The site on this target asks two things of a binder at once. It has a greasy side, with Trp15, Phe23, Val44, Leu50, Ile85 and Pro87, which rewards oily and aromatic side chains. Threaded through it is a run of positive charge, including Arg24, Arg42, Arg49, Arg54, Lys88 and Arg166, which needs negative partners and will repel anything positive. A binder has to cover the first without leaving the second unanswered.

The target is Protein preli-like from Caligidae, the sea louse family, and the sequence used may be one domain of it. The binder is a 63-residue, three-helix miniprotein. Every structure and every outcome described here was calculated from models of the interface; none was measured at the bench.

Target sequence: MAKYCETTHEHPFPWTHLAESLFRRYPNPFATHVLSEDTLYREVLPDGRLYSRRFLTKTNKLPKWGEKVLVNVRKYVPLIEESTIDPKTKQIITYTRNVGLNTFMYAVEKVKYIPKGSETCLAFREAWIESSFYGFRSAIKNYGLKRFKQNCLKATEGFNYVLKMRANLREIGDRMKAGVAVNTNE
Starting design: MSLEEEMEKIQEKALALYSKKKVKRKSKEIRELFVNVLRERGLYTDDEVAVRFFLKLYELMNE

Predicted structure:
Amino acid sequence: MAKYCETTHEHPFPWTHLAESLFRRYPNPFATHVLSEDTLYREVLPDGRLYSRRFLTKTNKLPKWGEKVLVNVRKYVPLIEESTIDPKTKQIITYTRNVGLNTFMYAVEKVKYIPKGSETCLAFREAWIESSFYGFRSAIKNYGLKRFKQNCLKATEGFNYVLKMRANLREIGDRMKAGVAVNTNE
Amino acid sequence: MSLEEEMEKIQEKALALYSKKKVKRKSKEIRELFVNVLRERGLYTDDEVAVRFFLKLYELMNE
Repeated sequence: MAKYCETTHEHPFPWTHLAESLFRRYPNPFATHVLSEDTLYREVLPDGRLYSRRFLTKTNKLPKWGEKVLVNVRKYVPLIEESTIDPKTKQIITYTRNVGLNTFMYAVEKVKYIPKGSETCLAFREAWIESSFYGFRSAIKNYGLKRFKQNCLKATEGFNYVLKMRANLREIGDRMKAGVAVNTNE
Repeated sequence: MSLEEEMEKIQEKALALYSKKKVKRKSKEIRELFVNVLRERGLYTDDEVAVRFFLKLYELMNE
């Protein structure tokens, strides 16, 4: 039976700012385990949502007991992320799943972002964690759950960092458009 | 011409259509224009630019 977890977080920024920043949330100093991201496919769905499919690579971090059980484990785990941005309902939904190491652990993460007023959004994060690795299923699922909770905190901090930096850059740009040119040397 | 520059020109065209005609009757044309650009160039377009263009067109079609 898959283990399930859910968490809720806040992002103190407007929904449109989150949507525009979604695919720029990496790199950041909190999510250093995300190594690469590439968009594989994008389209506007018949119902008007923007769909994106992306390929991610993350560092592979096993528990110490797992290192002794798995020989020659690769350093990187490939993942598929599928997302929709719906401006009608103001929902952003992502599904992320590992496509590597899935006989050891299979995890699906869902994240939904919705507005909480004009200046804040809520993020609902859910995960389903399963293992078919005989003899270690429960231990692997418990490890995956612990990693999910840790990664949720890092992901929230990382996205807030990017959202803050991008908001600051927008403010600087607005002042420059207003004719306040301060430094010509950089 | 870069794809981002083409998307900016499409945004300008959408704004011109919006200013001359009622938005509700033109939303299909604007959506089809955006979909065609994404179909032809979307994998080579900066992800943020694609999202900003998408959201701006939605805004224009629904004002």

In the starting model, helix 3 of the binder did most of the work. Its Asp47 paired with the target's Arg42 and Arg54, its Glu48 with Arg24 and Arg166, and its Phe54, Leu55 and Tyr58 covered greasy ground. Helix 2 added Phe34.

The first design combined F34I and F54W. Phe34, on helix 2, had rested against the target's Val44 and Leu50; Phe54, on helix 3, had covered Val44, Arg49, Leu50 and Pro87. The pair came out behind in the prediction, and neither new side chain could be placed with confidence. A likely reason is size: one side chain shrank and lost its ring while the other grew, in a patch filled by two phenylalanines. The starting design remained the reference.

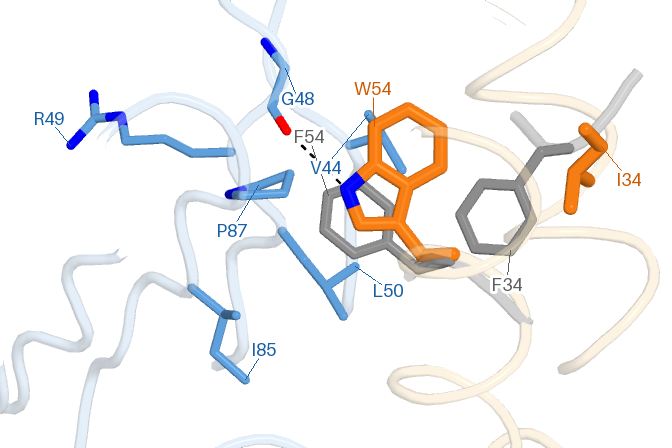
Close-up of F54W and F34I, with the old side chains in gray, the new ones in orange and the target's Val44, Gly48, Arg49, Leu50, Ile85 and Pro87 in blue. Each close-up shows one of several predicted models, with close polar atoms joined by dashes; the text follows the consensus of the predictions, so the two can differ.

Next came D46N, at the start of helix 3, where the binder's Asp46 had formed a salt bridge with the target's Arg24. This mutation was predicted to be beneficial, and it was carried forward. Asn46 made only glancing contact with the target's Arg42, while the binder's Arg31 now lay against Pro46. The contacts don't really explain the gain, since a charge pair was lost; perhaps easing the crowd of acids at Asp46, Asp47 and Glu48 helped.

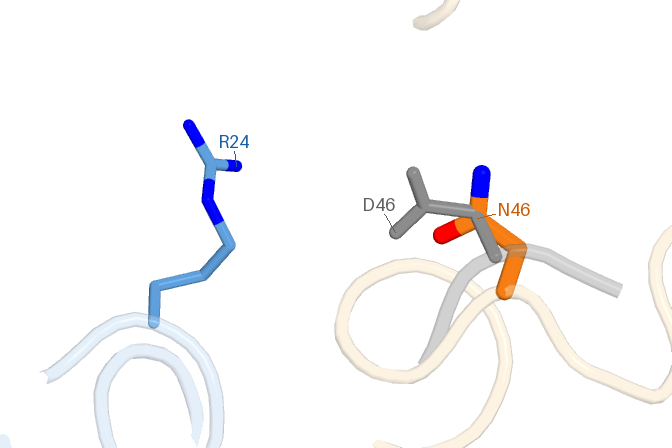
Close-up of D46N with the target's Arg24.

A14V changed a helix 1 residue that had no lasting contact with the target. It was predicted to bind worse than the best design so far, so it was dropped. Val14 didn't reach the target either, so the contacts offer no explanation; the bulkier side chain may have disturbed the binder itself.

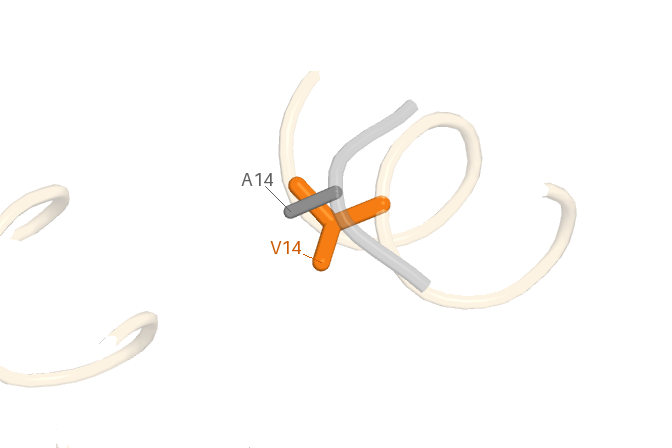
Close-up of A14V, where no target residue is close enough to be drawn.

The following design paired L17Q with Y44E. Leu17, on helix 1, had no steady target contact. Tyr44, in the loop before helix 3, lay against the target's Arg42, with hydrogen bonds from its side chain to that residue's backbone and from its own backbone to Arg42. Together the mutations were predicted to be deleterious, and the model gave no reliable position for either new residue. Losing the tyrosine ring may have mattered, but this design alone can't separate the two changes.

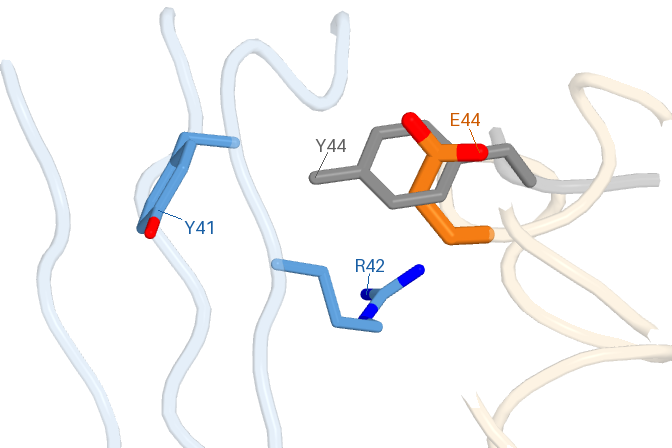
Close-up of Y44E with the target's Tyr41 and Arg42.

R31M and Y58L were then tried together. Arg31, on helix 2, had leaned on the target's Val44, Leu45 and Pro46, and Tyr58, near the end of helix 3, had covered Pro87 and Lys88. The design fell far behind in the prediction, with no dependable placement of Met31 or Leu58. Leucine lacks the aromatic ring that suits a proline and a lysine, which may be part of the cause, though the two effects are tangled.

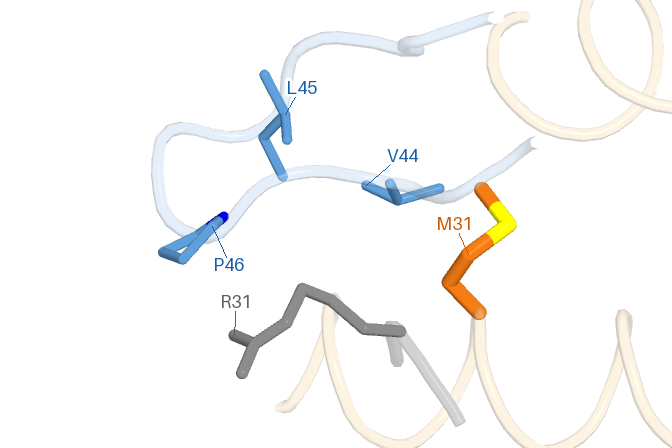
Close-up of R31M, laid onto the earlier design's pose, with the target's Val44, Leu45 and Pro46.

L17Q was also tested alone on the best design so far, in which Leu17 still had no steady contact with the target. It was predicted to be severely damaging, and the modelled complex lost its well-defined pose. With no target contact to lose, the harm probably arose inside the binder, where a polar side chain had replaced an oily one.

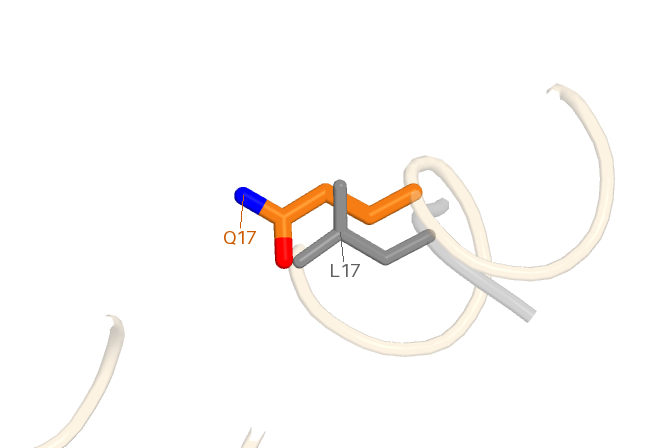
Close-up of L17Q, where no target residue is close enough to be drawn.

Another design joined L17Q to Y58W, so that a larger aromatic took the place of the Tyr58 that covered the target's Pro87 and Lys88. It too was predicted to bind far worse, without a trustworthy pose. L17Q was enough to account for that, so the result says little about tryptophan at position 58.

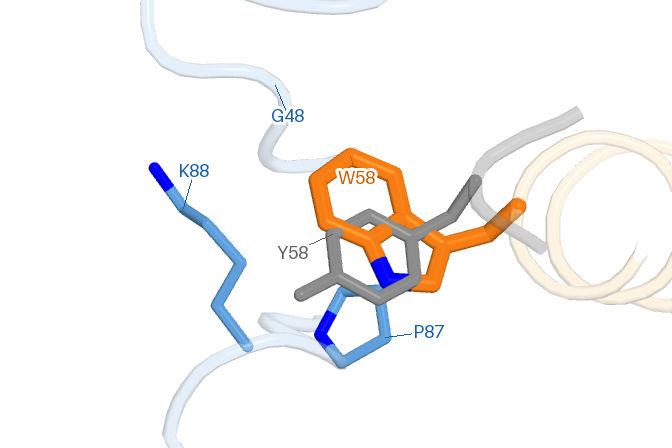
Close-up of Y58W with the target's Gly48, Pro87 and Lys88.

R31E and D47E came as a pair. Arg31 had its contacts with the target's Val44, Leu45 and Pro46; Asp47, on helix 3, touched Phe23, hydrogen-bonded to Thr39 and formed salt bridges with Arg42 and Arg54. This design came out far ahead in the prediction and became the new best. Glu47 kept every one of those contacts, while Glu31 held none. The pose shifted: the binder's Phe34 left the target's Arg42, Val44 and Leu50, and from helix 1, Glu6 paired with Arg42 while Ile10 and Lys13 settled on Val44. Swapping a positive charge for a negative one near an arginine-rich surface plausibly helped, but the two mutations were never separated.

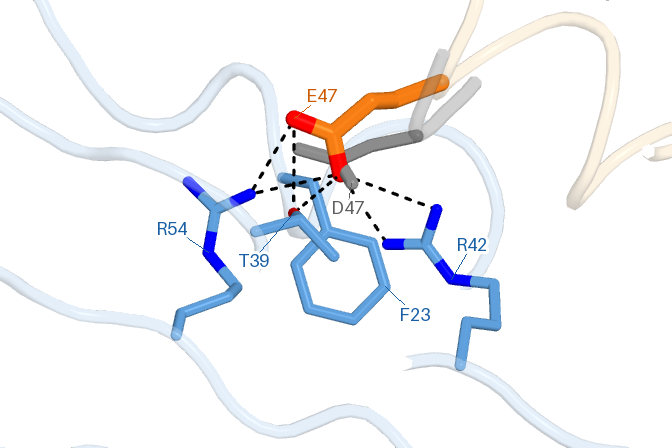
Close-up of D47E with the target's Phe23, Thr39, Arg42 and Arg54.

L55A cut back a helix 3 leucine that had rested on the target's Trp15. It was predicted to be strongly deleterious, and no confident arrangement emerged. Alanine is probably too small to cover the tryptophan.

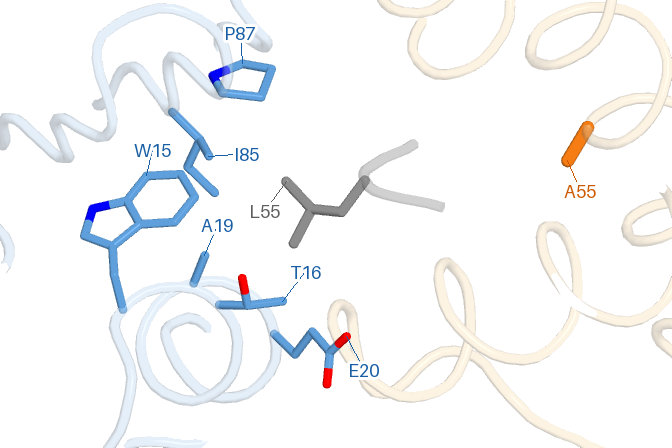
Close-up of L55A, laid onto the earlier design's pose, with the target's Trp15, Thr16, Ala19, Glu20, Ile85 and Pro87.

E48D kept the charge but shortened the side chain. Glu48, on helix 3, had touched the target's Arg24 and formed a salt bridge with Arg166. The change put the design far behind the best design so far in the prediction, with Asp48 not reliably placed. The shorter acid may simply not have reached as well.

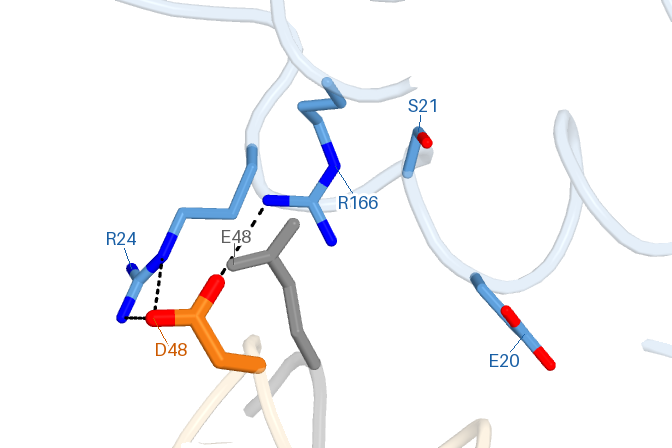
Close-up of E48D with the target's Glu20, Ser21, Arg24 and Arg166.

E6Q and E48Q removed two negative charges at nearly constant size. Glu6 had paired with the target's Arg42, and Glu48 with Arg166. The prediction was much worse binding, even though the contacts survived in form: Gln6 hydrogen-bonded to Arg42, and Gln48 to Arg166 while still touching Arg24. The likely lesson is that these arginines want a full negative charge, not just a polar partner.

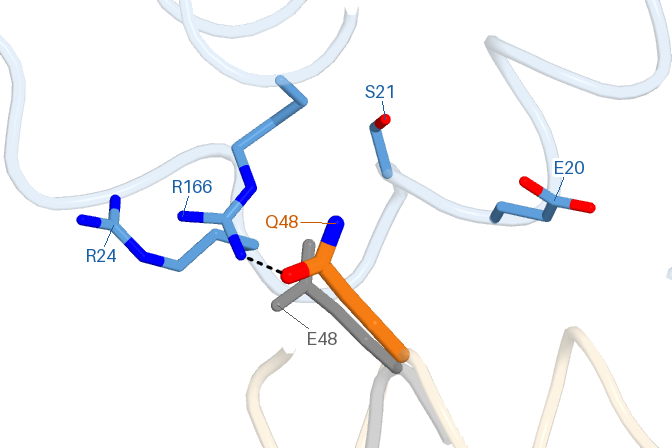
Close-up of E48Q with the target's Glu20, Ser21, Arg24 and Arg166.

K9R and E40T were tried next. Lys9, on helix 1, only grazed the target's Arg42, whereas Glu40, on helix 2, formed a salt bridge with Lys177. The pair was predicted to be neutral, and the best design so far was kept. Arg9 grazed Glu43 instead, Thr40 had no steady contact, and the binder's Leu55 gained contact with the target's Glu20. The salt bridge to Lys177 may contribute little, or its loss may have been offset.

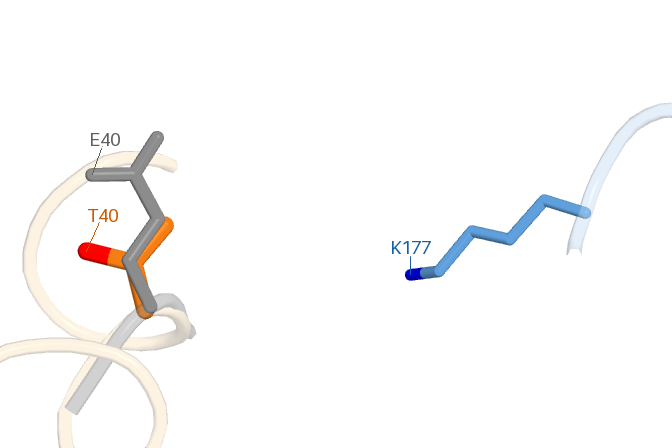
Close-up of E40T with the target's Lys177.

E6D and L17A followed. Glu6 held its salt bridge with the target's Arg42, and Leu17, in the shifted pose, now rested on Pro46. The combination was predicted to be highly damaging, and neither residue had a confident position. Both side chains became shorter, so reach and greasy cover may both have suffered.

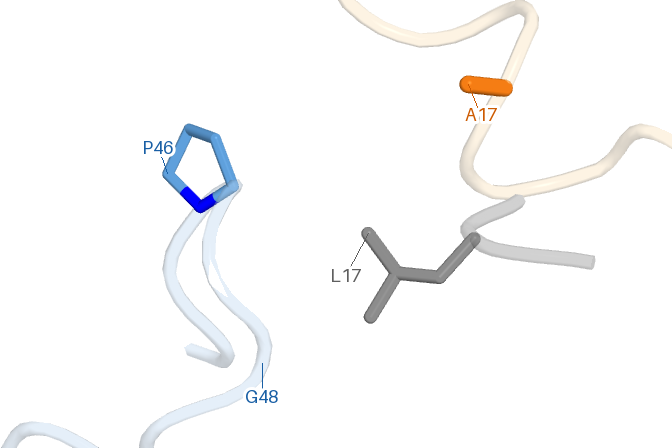
Close-up of L17A, laid onto the earlier design's pose, with the target's Pro46 and Gly48.

E47D, which restored the original aspartate, was combined with Y58W. Glu47 had touched the target's Phe23, hydrogen-bonded to Thr39 and paired with Arg42 and Arg54; Tyr58 had covered Pro87 and Lys88. The design was predicted to bind far worse, with no settled pose. A bulkier ring at 58 or a shorter acid at 47 could be responsible, and nothing here tells them apart.

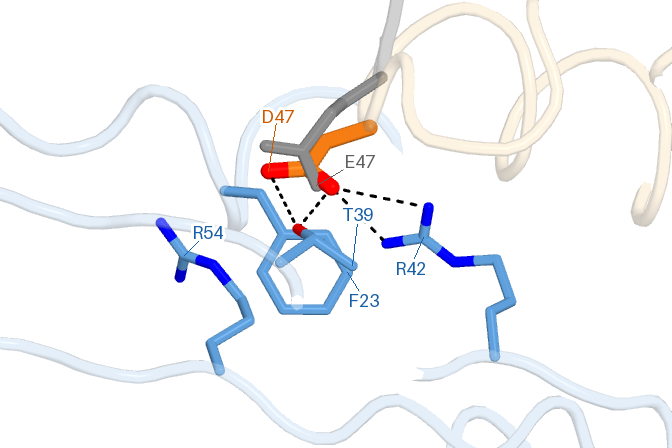
Close-up of E47D with the target's Phe23, Thr39, Arg42 and Arg54.

E6K and E48A struck at both ends of the charge network, where Glu6 met the target's Arg42 and Glu48 met Arg24 and Arg166. The prediction was heavily deleterious, and the pose was no longer reliable. Lysine would be expected to repel Arg42, while alanine offers Arg166 nothing to pair with.

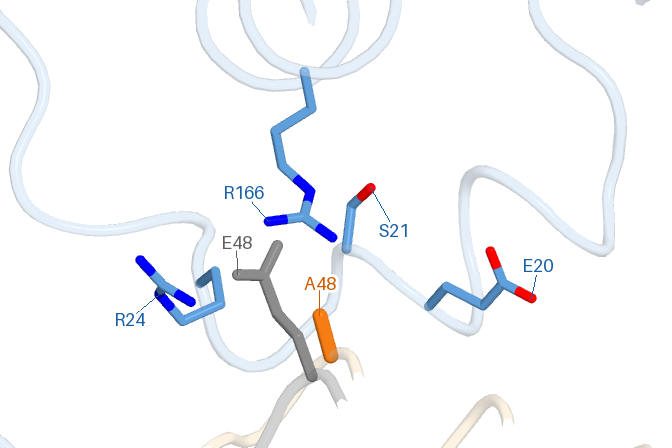
Close-up of E48A with the target's Glu20, Ser21, Arg24 and Arg166.

Y44E was then tested alone. In the shifted pose, the loop residue Tyr44 lay on the target's Leu169 and Arg170, and its side chain hydrogen-bonded to the backbone of Arg170. The mutation came out far behind in the prediction, without a confident place for Glu44. Its charge might have suited Arg170, but it probably couldn't replace the ring's cover over Leu169.

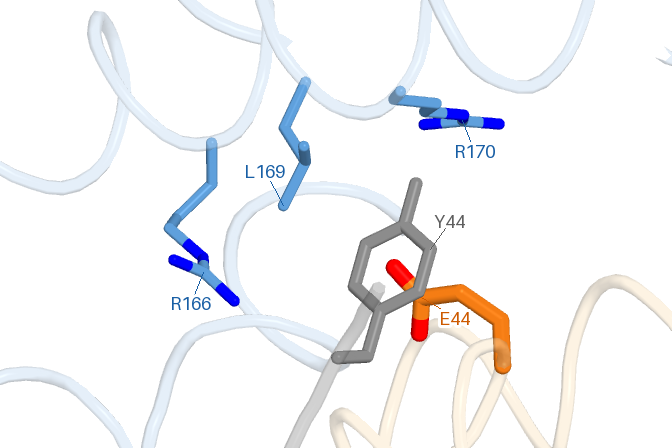
Close-up of Y44E, laid onto the earlier design's pose, with the target's Arg166, Leu169 and Arg170.

E6G and E47V took away two acids together: Glu6, paired with the target's Arg42, and Glu47, paired with Arg42 and Arg54 and bonded to Thr39. This was predicted to be profoundly damaging, and neither new residue was placed reliably. Three salt bridges had no replacement, which is probably reason enough.

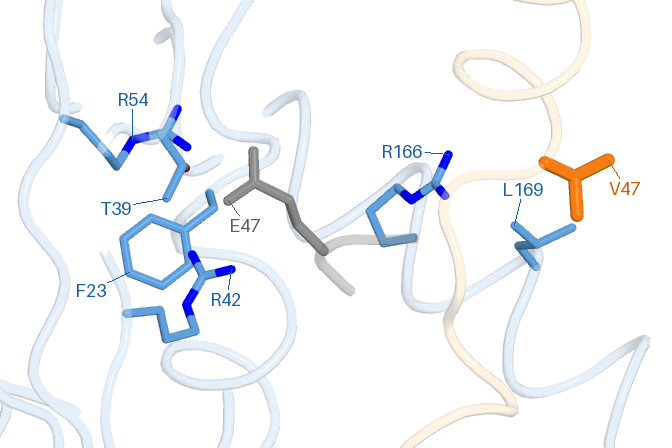
Close-up of E47V, laid onto the earlier design's pose, with the target's Phe23, Thr39, Arg42, Arg54, Arg166 and Leu169.

The overall best was therefore the design carrying D46N, R31E and D47E, predicted to bind far better than the starting design.

Best design: MSLEEEMEKIQEKALALYSKKKVKRKSKEIEELFVNVLRERGLYTNEEVAVRFFLKLYELMNE

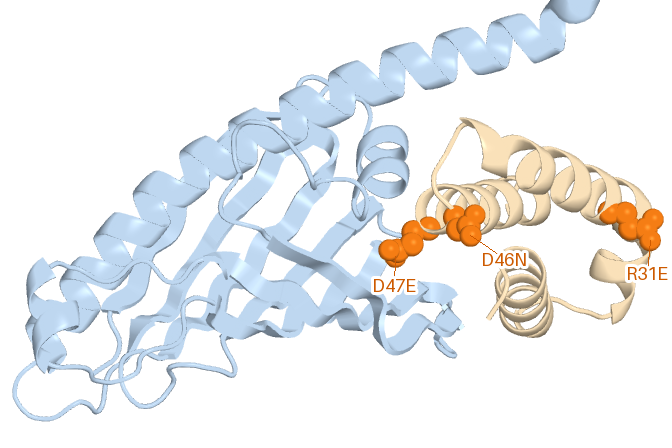
The whole final complex, with the target in pale blue, the binder in pale orange and the side chains that differ from the start shown as orange spheres.

What the predictions favor is a binder that meets this target's arginines with well-placed acids and covers its greasy patches with side chains of the right size. Position 48 is the clearest case: glutamate facing Arg24 and Arg166 outdid aspartate when tested alone, and designs with glutamine or alanine there also fared far worse, though alongside changes at position 6. Glutamate at 6, facing Arg42, and at 47, facing Arg42 and Arg54, looks valuable too, but every change at those positions came with another. At 46, asparagine was favored over aspartate, so more acid isn't always better.

Among the greasy contacts, Leu55 over Trp15 and Tyr44 over Leu169 and Arg170 each proved costly to replace in the changes tested alone. Leu17 should stay oily, since glutamine was harmful there by itself. Phe54 and Tyr58 are best kept as they are, with less certainty, because their replacements were only tried in company. Position 31 did well as glutamate alongside D47E, even without touching the target. The link from position 40 to Lys177 looks more negotiable. The things to avoid are shortened or neutralized acids opposite the arginines, positive charge at position 6, and trimmed or polar side chains where the binder needs oily ones.